The target was a bacterial sequence annotated as the preprotein translocase subunit SecA, possibly just one domain of it. The site was a patch of loops and neighbouring helices, offering exposed backbone, some hydrophobic surface and charges of both signs. The binder was a 113-residue nanobody.

Target sequence: MVRASGLNATVVYDIFSGKSRPGRDHAIMLAFGLKCTLRETQRLLRLAGVSELWCKQRRDAIIIWCIRNGFDRIATDDELYRMGEATLLPAD

Starting nanobody: QVQLVESGGGLVQPGRSLRLSCAASGYDISRRLMAWYRQAPGKQRELVASIYSDGRTEYADSVKGRFTISRDNGKNTVYLQMNSLKPEDTAVYYCNVPNTDYWGQGTQVTVSS

Computed backbone of the complex, before any changes:
């Protein structure tokens, strides 16, 4: 069974090849690409060695709400932007 | 409360088409990843197709070129157009919001002569 999504093949390849280490935001984006629930997302973040989402941090609370409400990564970034927080995927 | 209702299943001959619908209520699908899964007797539930909020789609290899997922945000409904149906497509089809545990009750599709 394929466990990894095709979220961004170049980014995934760079992580597995050791060209880059996953930052927290990249790990969150990977969780979206793997279609993780909130619980699975928190587990993925722990396994990646980064901090879990924390509901008392404003940006994290927005992300938590989006995951719980079924938003994908794109819609979650729209919410982050609307709310004045940094997006997961930088605009280029 | 949130409800996903699948419809459009049935018994069809191989090579024919069916269109499944997933009507959502209490829940706006326009900003969400939506997916169809299926489960045949004695097999694991498998992802069939997904559609992102921006309209991008993903398909299982077994259905690429035959199935098309789409959405109508105005009707708050997701569709699965299933063409060139094969007996191996026989399964209960479920509508799902993958980030969550929201599932429909499923609709049976049976492909046999």
């Amino acid at each position: 069974m394929v466990r990894a999504s095709g979220l961004n093949a170049t980014v995934v390849y760079d992580i597995f090849s050791g060209k880059s280490r996953p930052g927290r935001d990249h790990a969150i984006m990977l969780a979206f690409g793997l279609k993780c629930t909130l619980r699975e997302t928190q587990r993925l973040l722990r396994l990646a060695g980064v901090s879990e989402l924390w509901c008392k941090q404003r940006r994290d609370a927005i992300i938590i709400w989006c995951i719980r409400n079924g938003f994908d990564r794109i819609a979650t970034d729209d919410e982050l932007y609307r709310m004045g927080e940094a997006t997961l995927l930088p605009a280029d | 409360q949130v409800q996903l209702v699948e419809s459009g299943g049935g018994l069809v001959q191989p090579g024919r088409s069916l269109r499944l619908s997933c009507a959502a209520s209490g829940y706006d699908i326009s900003r969400r990843l939506m997916a169809w899964y299926r489960q045949a007797p004695g097999k694991q539930r498998e992802l069939v197709a997904s559609i992102y909020s921006d309209g991008r789609t993903e398909y299982a290899d077994s259905v690429k070129g035959r199935f098309t997922i789409s959405r109508d945000n105005g009707k708050n409904t997701v569709y699965l157009q299933m063409n060139s149906l094969k007996p191996e497509d026989t399964a209960v089809y479920y509508c799902n919001v993958p980030n969550t545990d929201y599932w429909g009750q499923g609709t049976q599709v049976t492909v046999s002569s």

All structures and outcomes here came from computer models of the interface, and none was measured. Residues are numbered sequentially along each chain, without an antibody numbering scheme.

At the start, the nanobody's CDR1 lay along target N69, G70 and F71, CDR2 met target D72 and I74, and CDR3 touched target G70 and F71. All three loops also reached target K35. Each mutant was built on, and compared with, the best design so far, which I'll call the template.

P98→A left the binder's predicted hold on the target about as it was. This CDR3 proline had rested against target K35, whereas alanine only grazed K35 and G70. Binder N99 picked up contact with target K35 and C36, while binder V97 lost its packing on G70. Those shifts may have cancelled out, and the starting design remained the template.

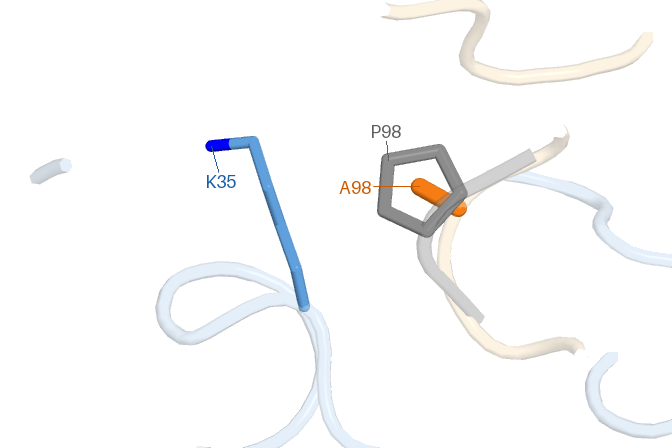
P98→A beside target K35, with the old side chain in gray, the new one in orange and the target in blue. These views use one predicted model apiece and draw its polar contacts as dashes; the text goes by what most predictions agree on, which may be fewer bonds.

With Y27→L/P98→I, predicted affinity rose sharply, and this mutant became the template. In CDR1, Y27 had touched target N69 and hydrogen-bonded to its backbone, but leucine made no lasting contact. I98 lay against target K35, as proline had. Binder N99 traded its bond to the target's F71 backbone for bonds to the K35 and C36 backbone. Binder R56 gained a bond to the backbone of target R3, and binder R32 stopped packing on N69. Removing the proline may have let CDR3 settle differently, but neither change can be credited alone.

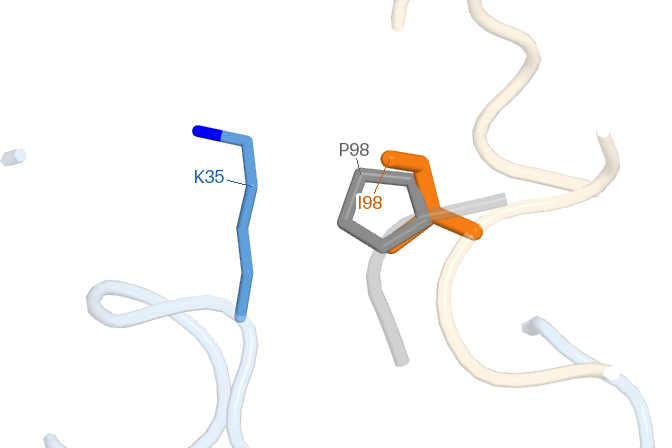
P98→I next to target K35.

Next came L33→V. Predicted verdict: a gain, so it was carried forward. This CDR1 position kept its main-chain hydrogen bond to target G70, but its side chain now rested on target D72 instead of K35. Binder Y52 moved into contact with K35. My reading is that the shorter side chain made room for the tyrosine to lie along the lysine.

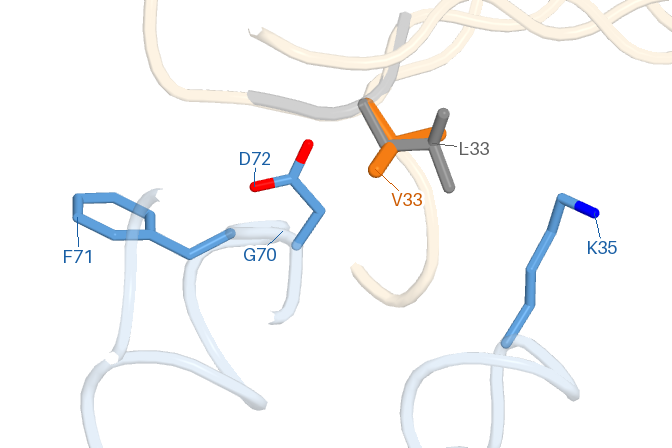
L33→V among target K35, G70, F71 and D72.

R32→I/V97→N loosened the predicted hold drastically, and the change was dropped. R32 in CDR1 had hydrogen-bonded to the backbone of target N69 and lain across G70 and F71, while V97 in CDR3 had only brushed N69 and G70. The mutant could not be placed reliably on the target. Isoleucine lacks arginine's reach and side-chain donors, which makes it a suspect, but the pair did not separate the two effects.

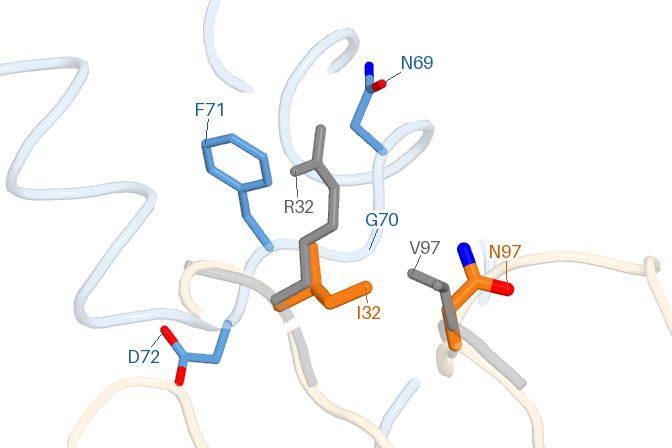
R32→I/V97→N near target N69, G70, F71 and D72.

In the case of N99→S, expected affinity fell steeply, so the template stayed. The CDR3 asparagine had bonded to the backbone of target K35 and C36 and rested on T37. Serine kept the K35 bond and the T37 contact but lost C36. An amide can both donate and accept hydrogen bonds at some distance from the main chain, and the shorter hydroxyl probably could not span the same stretch.

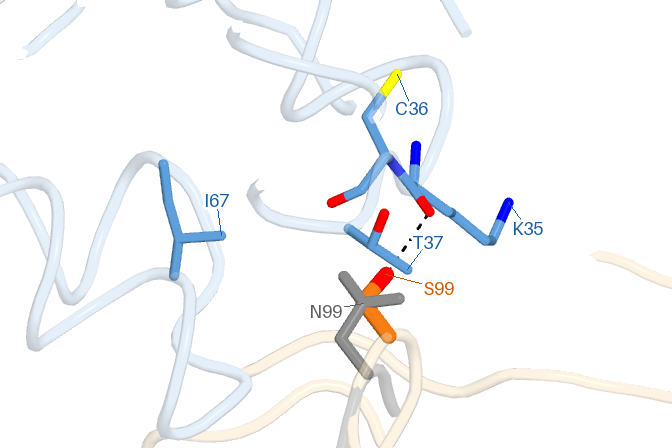
N99→S with target K35, C36, T37 and I67.

For R32→Y, the computed verdict was a heavy loss, and it was not kept. No dependable binding pose emerged to replace arginine's contacts with target N69, G70 and F71. This time position 32 had changed alone. A rigid ring presumably could not copy the way a flexible arginine lay along the loop while bonding to its backbone.

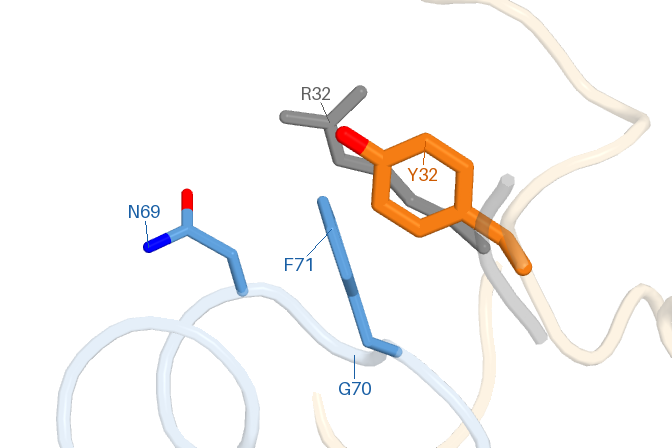
R32→Y facing target N69, G70 and F71.

N99→E made the modelled grip far weaker and was discarded. The models no longer settled on a convincing complex. Glutamate is longer than asparagine, and its charged side chain cannot donate hydrogen bonds, so it was plausibly a poor partner for the backbone of target K35 and C36.

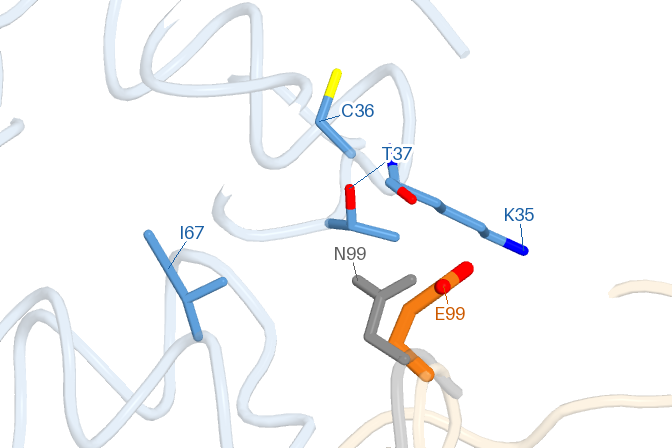
N99→E near target K35, C36, T37 and I67.

With R56→S, predicted affinity stayed put, and so did the template. This CDR2 arginine had touched target R3 and bonded to its backbone, at the cost of bringing like charges together. Serine made no persistent contact. Either the lost attraction and the relieved repulsion balanced, or the contact had been worth little.

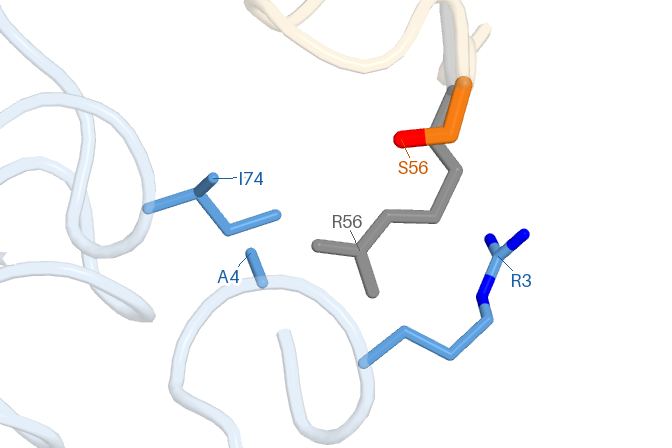
R56→S near target R3, A4 and I74.

Then came D54→Y. Predicted verdict: neutral, with no change of template. The CDR2 aspartate had rested on target I74, and tyrosine covered D72 as well. However, binder R56 lost its bond to the backbone of target R3, and binder E58 lost its bond to that of target M1. The extra packing may simply have been offset by those losses.

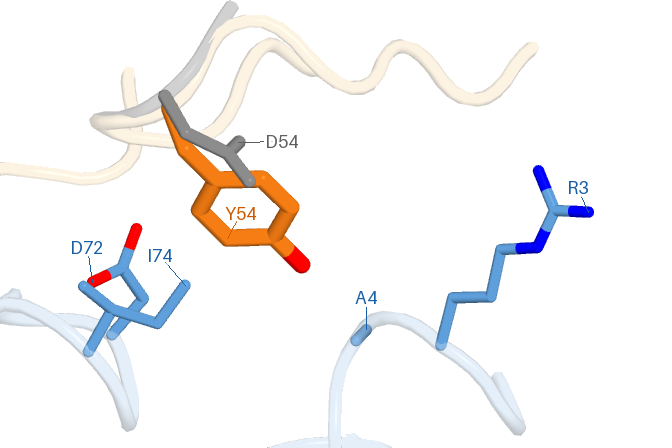
D54→Y with target R3, A4, D72 and I74.

R31→P tightened the predicted hold, and this mutant became the template. The CDR1 arginine had lain on target F71, bonded to the A75 backbone and formed a salt bridge with target E79. Proline kept only the F71 contact, so the contacts alone did not explain the gain. Proline may have stiffened CDR1 in a useful shape, and exposed salt bridges often contribute little because water competes for both charges.

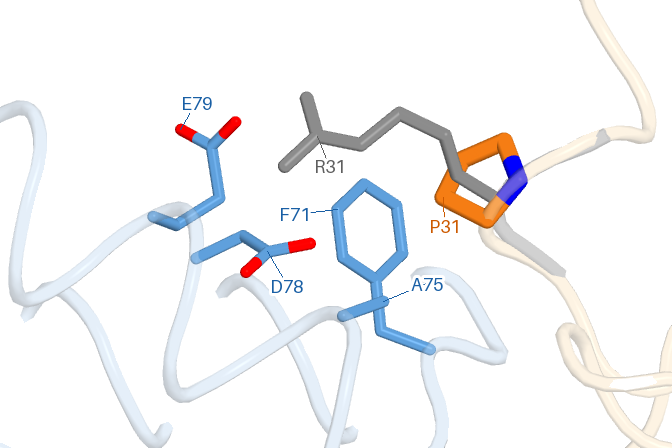
R31→P beside target F71, A75, D78 and E79.

When R32→Y was tried on this new template, predicted affinity again dropped sharply, and it was rejected. As before, there was no reliable pose. Having proline next door evidently did not make up for arginine's bond to the target's N69 backbone and its fit over G70 and F71.

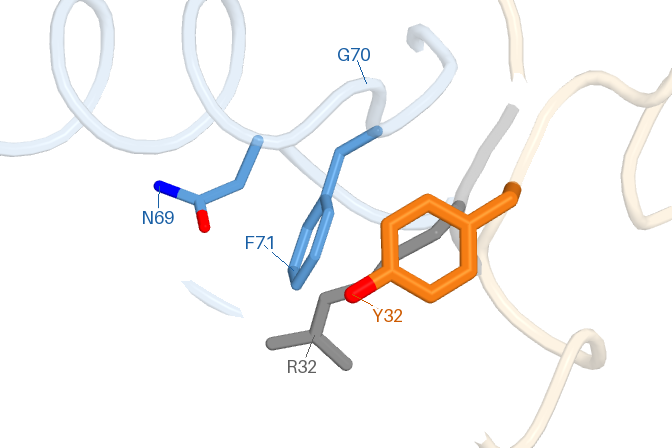
R32→Y near target N69, G70 and F71.

For I98→H, the modelled verdict was neutral, so isoleucine stayed. Histidine still lay against target K35 and added a bond to its backbone, while binder S50 also bonded to K35. Meanwhile, binder N99 lost its bond to the K35 backbone and gained one to that of target I67. This looked like a reshuffling of hydrogen bonds without net benefit.

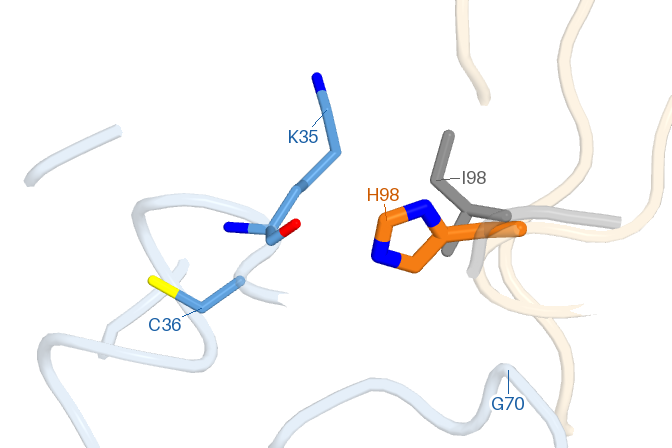
I98→H with target K35, C36 and G70.

R56→P left the predicted grip essentially unchanged and was not adopted. The contacts with target R3 disappeared, and binder D54 ended up near the like-charged target D72. Since serine and proline were both tolerated here, the arginine's contacts appeared dispensable.

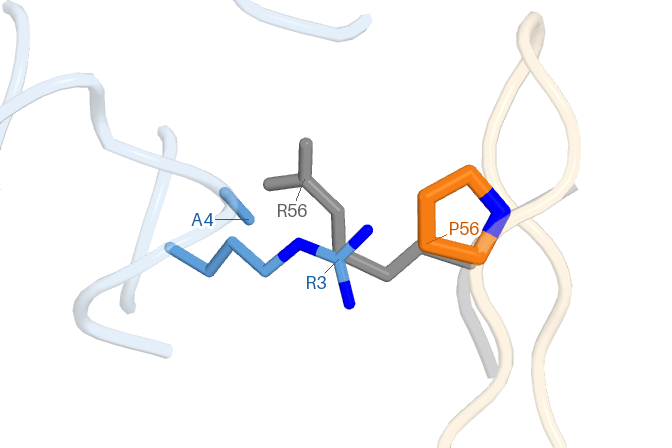
R56→P near target R3 and A4.

With V33→Y/S53→L, expected affinity plunged, and the template was retained. V33 had rested on target D72 while bonding main chain to main chain with G70. S53 in CDR2 had hydrogen-bonded to D72 through both its backbone and its hydroxyl. The mutant had no trustworthy pose. Both changes added bulk around the same aspartate, so crowding was plausible, though this pair could not show which was responsible.

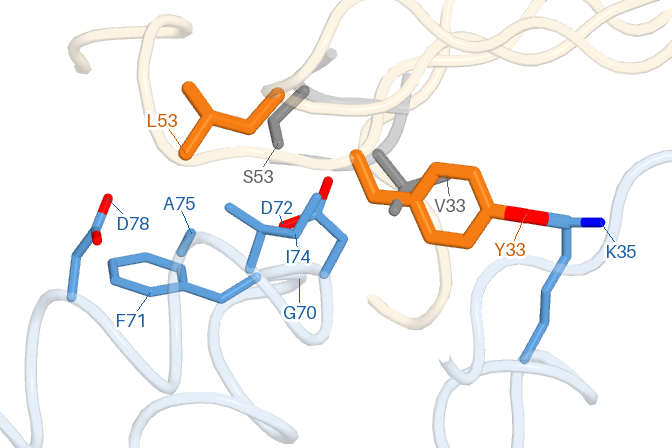
V33→Y/S53→L around target K35, G70, F71, D72 and I74.

Next was E58→V. Predicted verdict: a large loss, so glutamate stayed. In CDR2, it had formed a salt bridge with target K35 and bonded to the backbone of target M1. Valine hardly reached K35, and a new bond from binder S50 to that lysine did not compensate. With other binder side chains packed around it, K35 may have needed a countercharge more than an exposed lysine would.

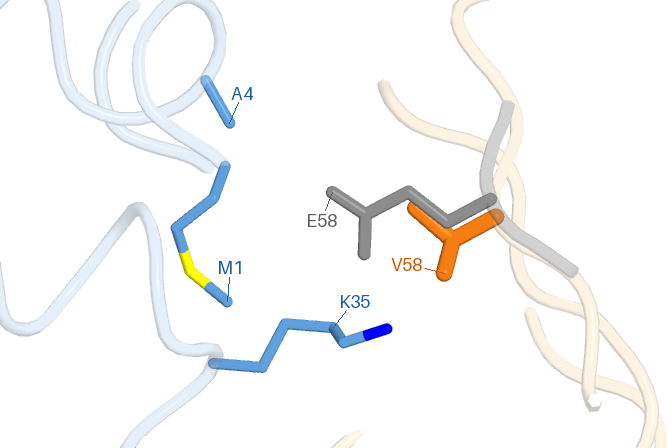
E58→V with target M1, A4 and K35.

S53→L on its own greatly loosened the predicted hold and was set aside. Again the binder could not be positioned with confidence. Leucine removed the hydroxyl that had bonded to target D72 and would put a bulky, greasy group beside a carboxylate. This change was enough to account for the earlier double mutant's result, leaving tyrosine at binder position 33 unjudged.

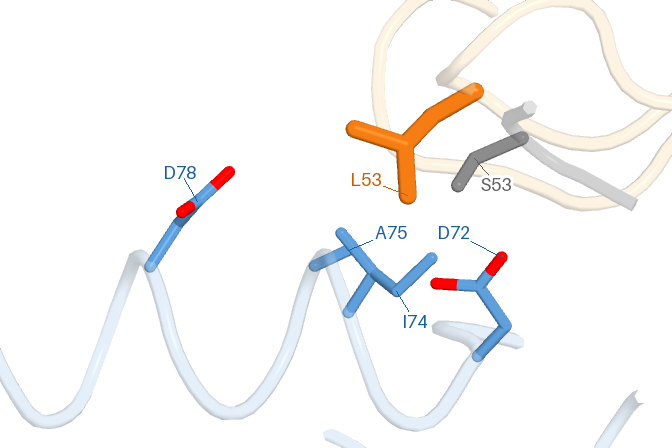
S53→L near target D72, I74, A75 and D78.

In the case of P31→I/R56→Q, predicted affinity decreased, and the pair was not kept. Isoleucine touched target F71 just as proline had. Glutamine stayed against target R3 but lost the backbone bond, and binder framework residue L47 came into contact with target K35. Given the tolerance seen at position 56, I would suspect the loss of proline's rigidity, although P31→I was not tested alone.

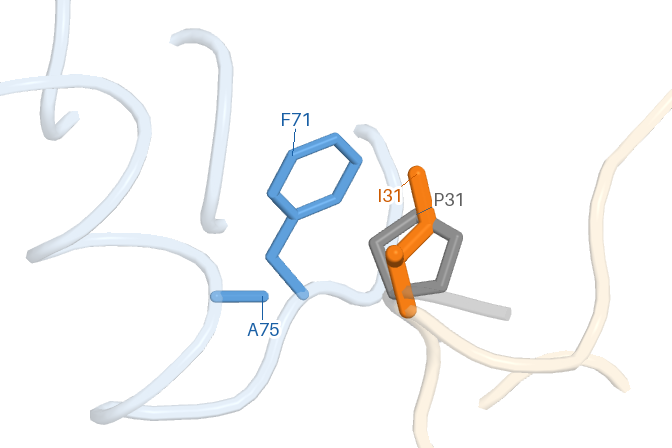
P31→I beside target F71 and A75.

For N99→Q, the computed verdict was a large loss, leaving the template in place. Glutamine still bonded to the backbone of target K35 and C36, but it packed on those residues instead of T37. The contacts did not readily explain so big a drop. The extra methylene may have strained the geometry or added flexibility that was costly to fix in place.

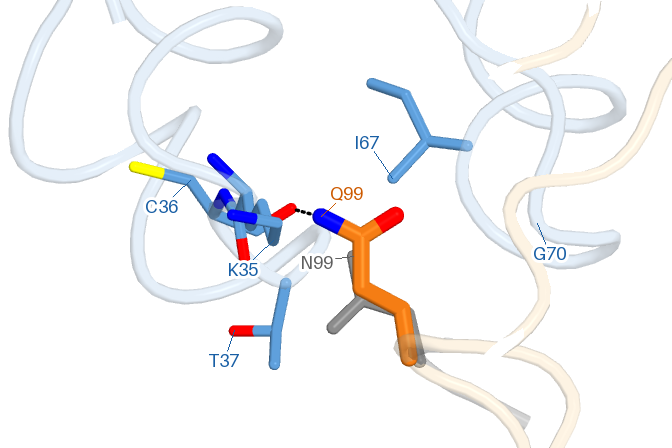
N99→Q with target K35, C36, T37, I67 and G70.

Y52→A/N99→F left the modelled hold far looser and was rejected, with no credible pose found. Y52 in CDR2 had lain against target A4, K35 and D72 and hydrogen-bonded to K35, a reach that alanine lacks. Phenylalanine has no polar group to replace N99's bonds to the target backbone. Because every single substitution at position 99 had already fared badly, the cost of losing Y52 could not be read from this pair.

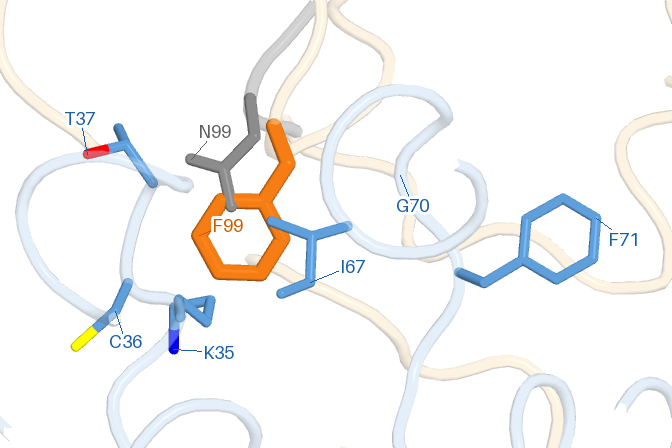
N99→F near target K35, C36, T37 and I67, with the mutant laid onto the earlier design's pose.

The best design overall carried Y27→L/R31→P/L33→V/P98→I. It had a confidently modelled interface and was predicted to bind far better than the starting nanobody.

Final nanobody: QVQLVESGGGLVQPGRSLRLSCAASGLDISPRVMAWYRQAPGKQRELVASIYSDGRTEYADSVKGRFTISRDNGKNTVYLQMNSLKPEDTAVYYCNVINTDYWGQGTQVTVSS

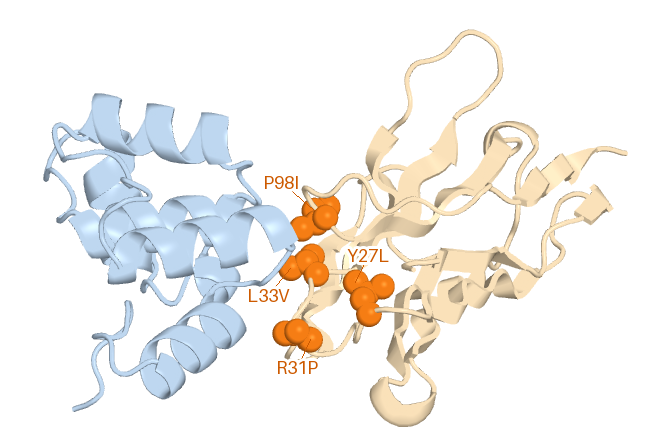
The whole final complex, with the target in pale blue, the binder in pale orange and the side chains that differ from the start as orange spheres.

Taken together, the predictions favored a binder that gripped two target loops, K35 to T37 and N69 to D72, with precisely sized polar side chains. On the first loop, they favored asparagine at binder position 99 for the backbone and glutamate at 58 for the charge of K35. Binder Y52 and I98 packed against that lysine, although the tyrosine was never tested alone and histidine did about as well at 98. On the second loop, they favored arginine at binder position 32 along N69 to F71, a small hydrogen-bonding serine at 53 for D72, valine over leucine at 33, and proline at 31 against F71.

Binder positions 54 and 56 tolerated change without predicted benefit. The things to avoid were a shorter, longer or charged replacement for N99, a ring in place of R32, hydrophobic bulk at 53, and removal of the acid at 58.